Shaping a minibinder against RuvC

The target is the crossover junction endodeoxyribonuclease RuvC from Desulfarculaceae: MLGLDPGSHHTGYAVVEPGSRPNDFRLLAAGTIHAPAKKPLNTRLLAIFEKLTQIIGRTSPVEMAVEGIFTYKNARTALILGHARGVALLASSLSGLEVFEYTPTSVKKALVGNGRATKEQVRAMTIQILGKPLDLGLDATDALALAITHLNTRKINAMLERCK

The starting design is a 70-residue minibinder: DKREKLREIILEFSKLYRAYQDEMQRLSKRAQKNPSFAPEILQLQYKANNAFQVQSEKIVERYEKVEEEE

The predicted pose of the binder on its target:
Amino acid sequence: MLGLDPGSHHTGYAVVEPGSRPNDFRLLAAGTIHAPAKKPLNTRLLAIFEKLTQIIGRTSPVEMAVEGIFTYKNARTALILGHARGVALLASSLSGLEVFEYTPTSVKKALVGNGRATKEQVRAMTIQILGKPLDLGLDATDALALAITHLNTRKINAMLERCK
Amino acid sequence: DKREKLREIILEFSKLYRAYQDEMQRLSKRAQKNPSFAPEILQLQYKANNAFQVQSEKIVERYEKVEEEE
């Protein structure tokens, strides 16, 4: 399971594998993709694509969870995030990954129980669930939150639909 | 019959999920009101989340078993 937190300068990633028990996760890879800040956008996007393809090849995930991009404070921010997310979707499609999108609100609600929770509360819960006091950096931790949210959500989605 | 068994399992899950959501939201509001207690409240939220994941997985497994019965 690959979690991805796209950005044009910093893209967080985490690859986790669920264990045999609930909330038992093995971290296979995590980090931050640093796009060259002084390069044109197309060069930064290529760097993201190449690194993602390398990570996917090394860890062989079958699913990707990515943050959905909807209305933000301004259209410029939304557009910049859309470019990085688009490159991530392309890399995943070329590698045959099934892609799932999560809003920031849905991740907060899933992990902390409140869609208006702070990013810091989400990060703290994410590290607590992982069960290791690792310093992953903020971008990788946010990507890990997406991956854990997906793994915990997918197993109950069918039941939630049946409850309607 | 099989259909009634499945309906009862769905009802059990619905009650569990609602109780979990209410507890997590209540804890989150307490942390907002009392920021100095945020680390203690995080532990309570973690315990509630972990219990929910364990219990929900068991309910899903029971549902799948019954669904596969002849």

Two binder helices lie across a largely helical site. It includes the target's I156 to C163 stretch, a patch from A124 to I129, the segment from K109 to N114, and a loop carrying R21, P22 and N23. All structures and outcomes here are predictions, not measurements. Each mutant is compared with the working design, the best so far, and mutated positions always belong to the binder.

We begin with Y to F at position 20 and Q to Y at position 21, where the old residues graze the target's A110 and K109, respectively. The pair is expected to reduce affinity sharply. The new Y21 lies against the target's K109 and G113 and hydrogen-bonds to the K109 backbone, while binder Q45 loses its backbone bond to target V112. The bulkier ring may disturb its surroundings, but neither mutation is isolated here.

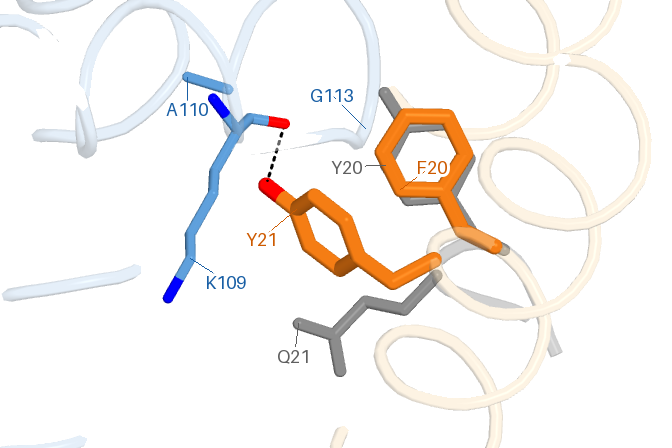
Positions 20 (Y to F) and 21 (Q to Y) beside target K109, A110 and G113, with old side chains gray, new ones orange and target residues blue. Each close-up shows one of several predicted models, with close polar atoms joined by dashes; only those that persist from model to model count as bonds in the text.

Next come I to L at position 9 and F to I at position 13. I9 only brushes the target's M159, whereas F13 rests on its I156, M159, L160 and C163. This mutant comes out behind in the prediction. I13 no longer reaches L160 or C163, suggesting that a smaller side chain covers this hydrophobic patch less well.

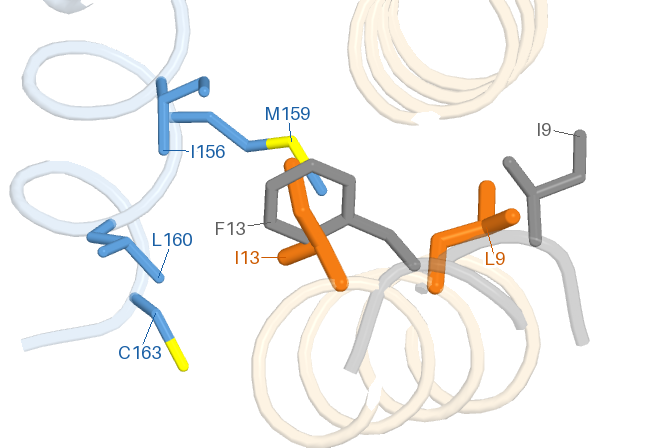
Positions 9 (I to L) and 13 (F to I) with target I156, M159, L160 and C163.

Now take R to H at position 7 and Y to F at position 63. R7 has no lasting target contact; Y63 leans on the target's M159 and R162 and hydrogen-bonds to the latter. The combination is predicted to boost binding and becomes the working design. F63 sits on M159 and C163, which H7 just grazes. A purely nonpolar ring plausibly suits these sulfur-containing neighbors, though the two mutations share the credit.

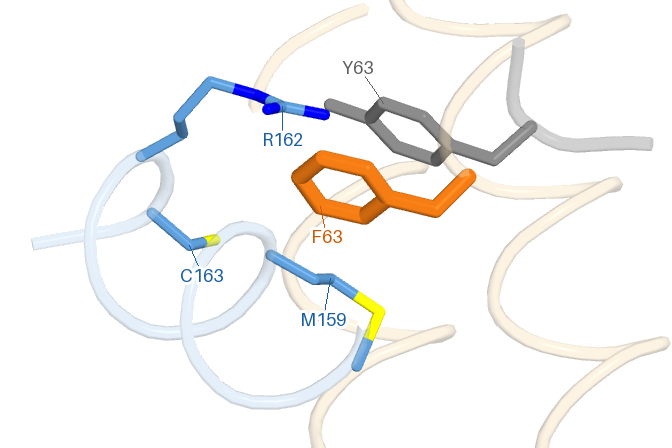
Y to F at position 63, with target M159, R162 and C163.

From there we try N to D at position 50 and Q to Y at position 53. N50 skims the target's P22 and N23, and Q53 touches its N152. The mutant comes out ahead in the prediction, and both mutations are kept. D50 forms a salt bridge with target R21 and a hydrogen bond with N23. Y53 nestles among the target's P22, A110, N152, T153 and I156, bonding to the A110 backbone. Charge pairing and a better-filled pocket could both contribute.

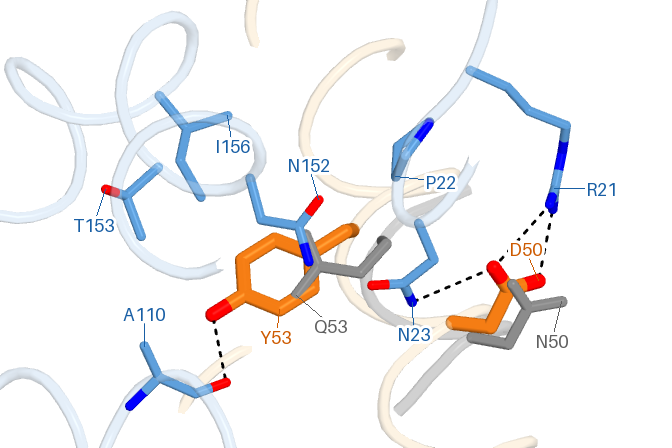
Positions 50 (N to D) and 53 (Q to Y) with target R21, P22, N23, A110 and I156.

Consider Q to A at position 25 with L to R at position 42. Q25 rests against the target's N114, and L42 against its A124, M125 and Q128. Predicted binding is essentially unchanged, so the working design stays. A25 loses contact and R42 keeps only A124, so the lost contacts seem dispensable.

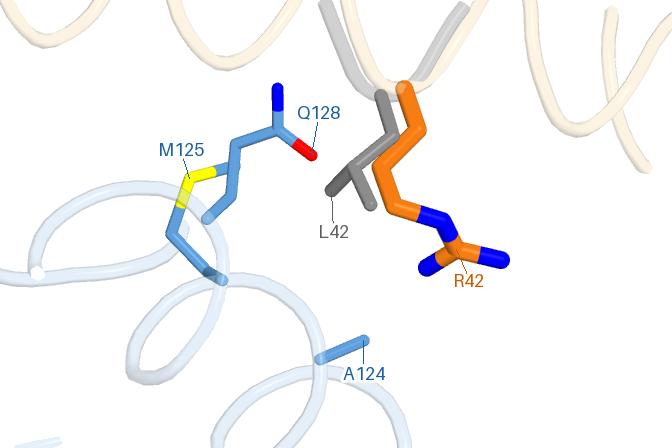
L to R at position 42, with target A124, M125 and Q128.

Another mutant pairs L to E at position 42 with Y to I at position 53, altering the leucine on the target's M125 patch and the tyrosine in the pocket by its A110. Affinity is expected to fall steeply. The binder adopts a different pose, with E42 on target L94 and I53 faintly touching target L45 and H83. Losing the ring may remove an anchor, although the new negative charge could also matter.

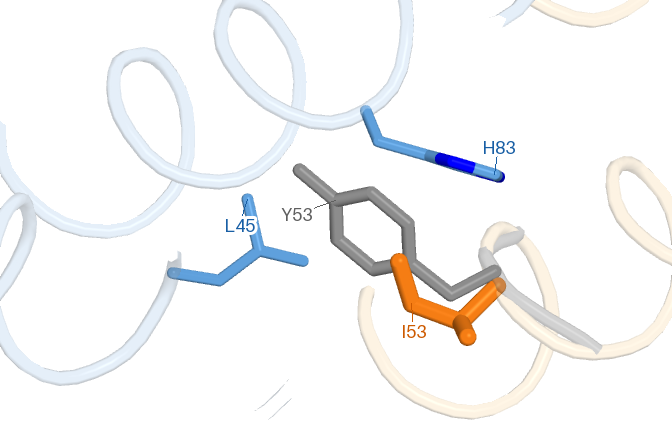
Y to I at position 53, with target L45 and H83.

We turn to Q to F at position 25 and V to M at position 60. Q25 meets the target's N114, while V60 lies on its I156 and M159. These mutations are predicted to diminish binding. F25 still meets N114, and M60 trades I156 for K155. The compact valine may simply fit better, but the contacts do not settle it.

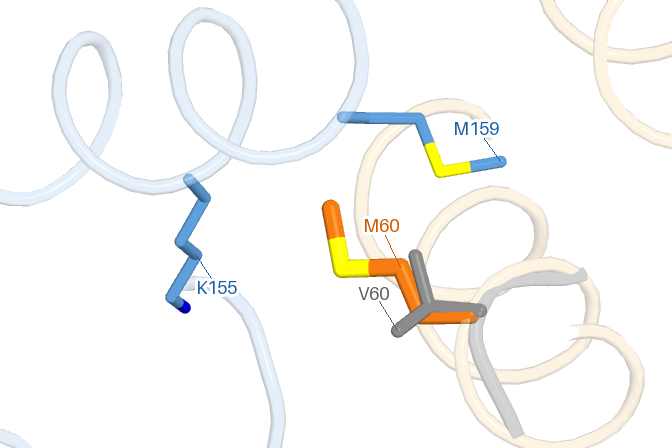
V to M at position 60, with target K155 and M159.

Then come F to Y at position 13 and Y to N at position 20. F13 covers the target's I156 to C163 patch; Y20 now touches its G113 and hydrogen-bonds to the A110 backbone. The prediction is about level, and neither is kept. Y13 holds on to I156, M159 and L160, while N20 has no stable contact. Apparently a second kind of ring serves at 13, and the bond from 20 is expendable.

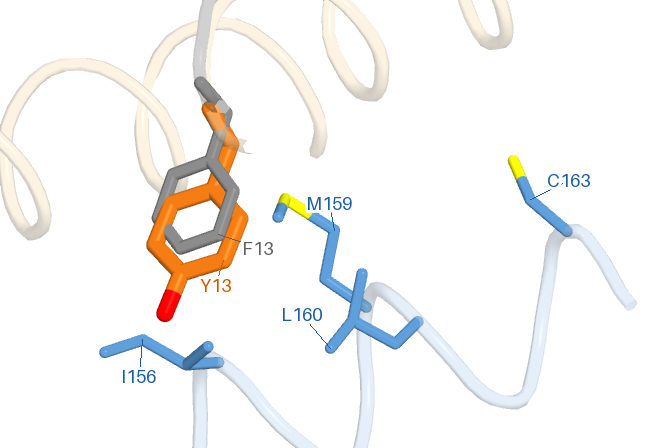
F to Y at position 13, with target I156, M159, L160 and C163.

Now we make M to L at position 24 and D to K at position 50. M24 lies over the target's V112 and G113, and D50 engages its R21 and N23. The pair is expected to reduce affinity. L24 retains only V112, and K50 merely brushes N23. Replacing a salt bridge with a positive charge near the target's arginine is a plausible cause.

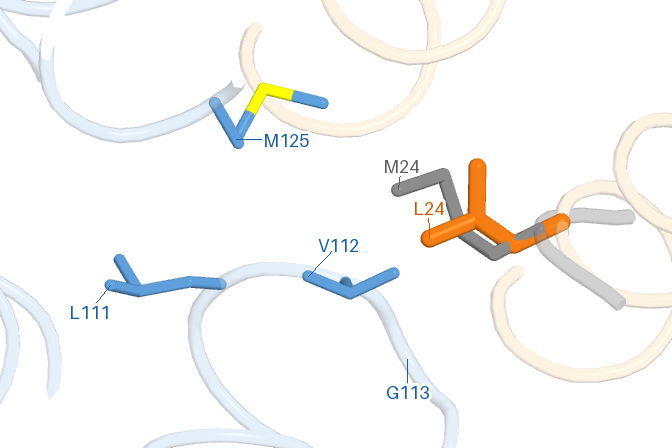
M to L at position 24, with target L111, V112, G113 and M125.

Next are I to R at position 9, which grazes the target's M159, and Y to R at position 53, which fills the pocket between its P22 and I156. This mutant comes out far behind in the prediction. No reliable pose emerges, so there are no new contacts to read. Both arginines put charge near nonpolar surface, and once more the ring at 53 is gone.

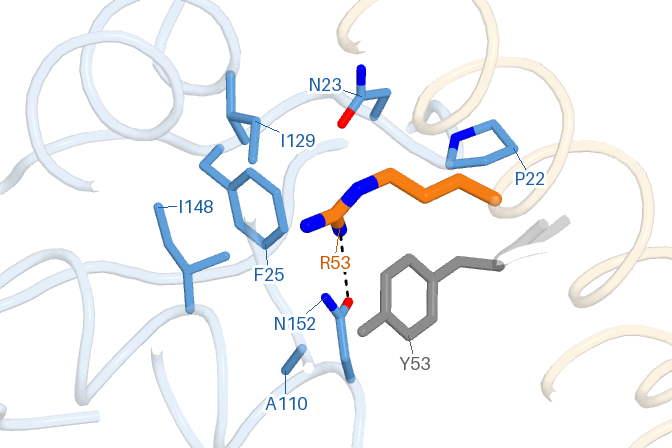
Y to R at position 53, with target P22, N23, A110, I129 and N152.

Take Q to K at position 25 and V to P at position 54, residues that touch the target's N114 and P22, respectively. The mutations are predicted to diminish binding severely. The binder cannot be placed with confidence. Proline lacks the backbone hydrogen that a helix needs, so disruption of the second helix is the likelier explanation.

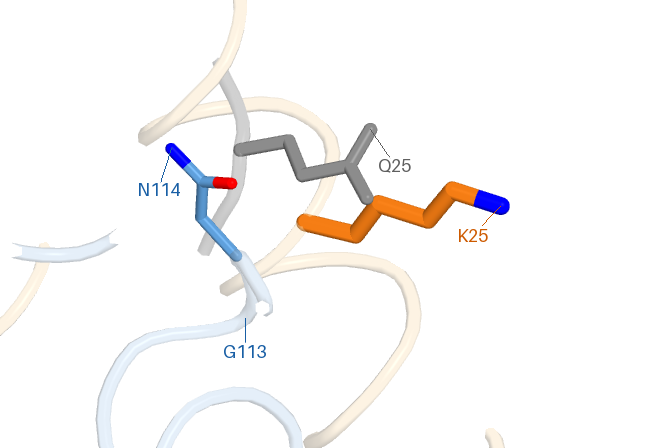
Q to K at position 25, with target G113 and N114.

We revisit Y to F at position 20, this time alone. Y20 touches the target's G113 and bonds to its A110 backbone. The mutation is expected to enhance affinity and joins the working design. F20 keeps G113 and gives up the bond, while binder I10 gains target L160 and C163. Perhaps the hydroxyl is redundant, since binder Y53 bonds to the same backbone, but the contacts give no clear explanation.

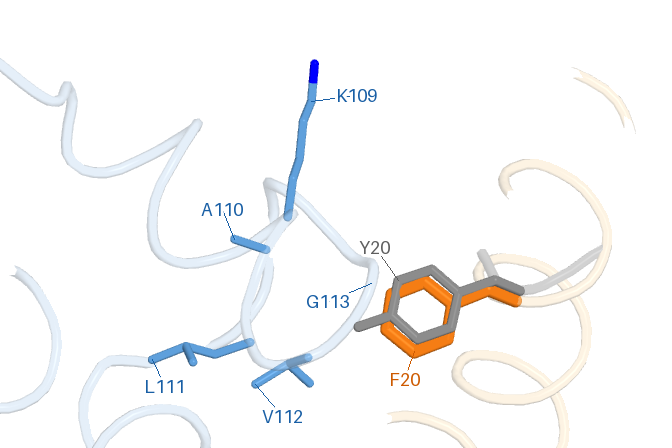
Y to F at position 20, with target K109 through G113.

On that background we try Q to Y at position 21 and D to N at position 50. Binder Q21 skims the target's G113, and D50 pairs with the target's R21 and N23. The mutant comes out behind in the prediction. Y21 settles on target N114, while N50 keeps the N23 hydrogen bond without the salt bridge. Either mutation could be responsible.

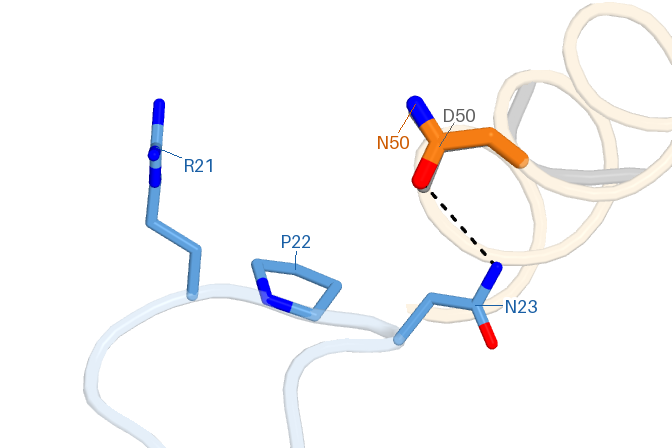
D to N at position 50, with target R21, P22 and N23.

Now comes Q to Y at position 21 by itself, replacing that light touch on target G113. It is predicted to diminish binding. Y21 again lies on N114, and binder M24 again loses G113, so the ring may crowd this loop. All three mutants carrying it fall behind, which leaves the cost of removing the charge at 50 unresolved.

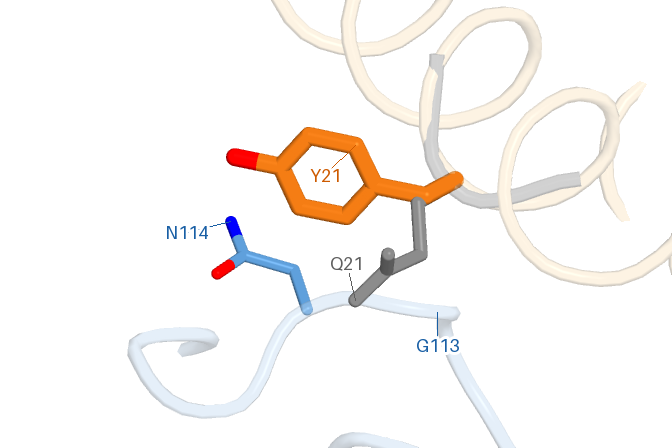
Q to Y at position 21, with target G113 and N114.

Another single mutation is F to N at position 63, where the ring rests on the target's M159 and C163. Expected affinity drops dramatically. No dependable pose is found. A small polar amide probably cannot replace the nonpolar cover that either aromatic ring provides.

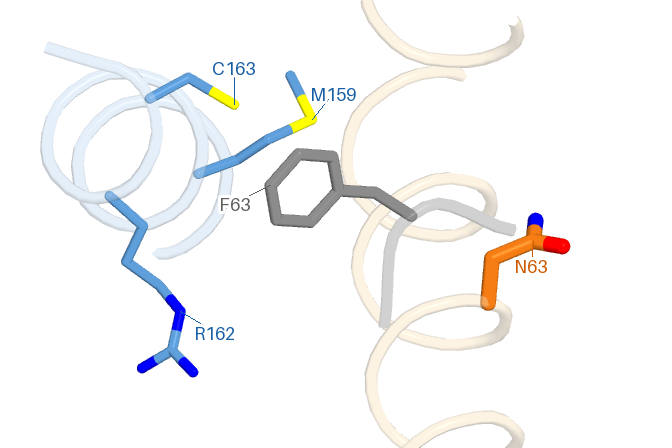
F to N at position 63, with target M159, R162 and C163.

We move to M to G at position 24 and Q to T at position 25. M24 covers the target's V112 and G113, while Q25 now only brushes its N114. Predicted binding holds roughly steady, and the working design stands. Both new residues touch the loop lightly, but binder F20 gains target V112, and binder Q21 bonds to the target's K109 backbone. These neighbors may compensate for the missing methionine.

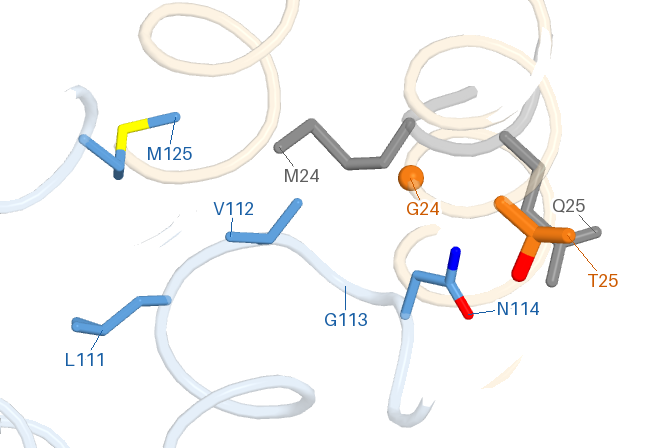
Positions 24 (M to G) and 25 (Q to T) with target L111 through N114 and M125.

The best design overall carries H7, F20, D50, Y53 and F63, and comes out far ahead of the start, with a confidently predicted interface: DKREKLHEIILEFSKLYRAFQDEMQRLSKRAQKNPSFAPEILQLQYKANDAFYVQSEKIVERFEKVEEEE

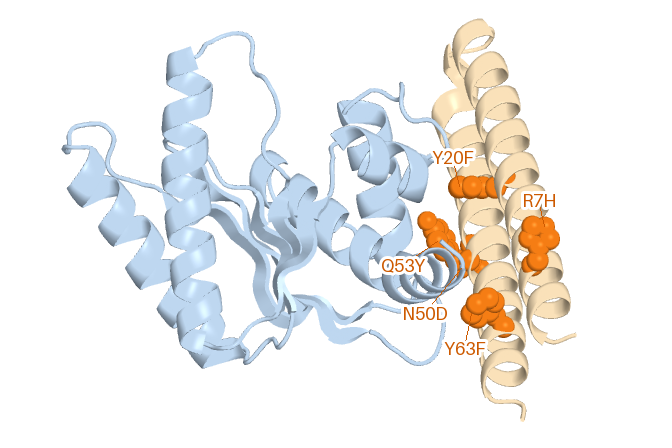
The final complex, with the target pale blue, the binder pale orange and side chains that differ from the start as orange spheres.

So what does this target want? The predictions favor nonpolar cover for its I156 to C163 stretch, supplied by binder I10, V60 and aromatic rings at 13 and 63; the evidence is most direct at 63. They favor tyrosine at binder position 53, in the pocket by target A110, and an acid at 50 facing target R21, although neither is ever changed alone. Beside target G113, phenylalanine is preferred to tyrosine at binder position 20. Binder positions 24, 25 and 42 accept some substitutions, so they seem less central.

The predictions argue against tyrosine at binder position 21 and a small polar residue at 63. On the evidence of paired mutations, they also discourage losing the ring at 13 or 53, a positive charge at 50, and proline within the second helix.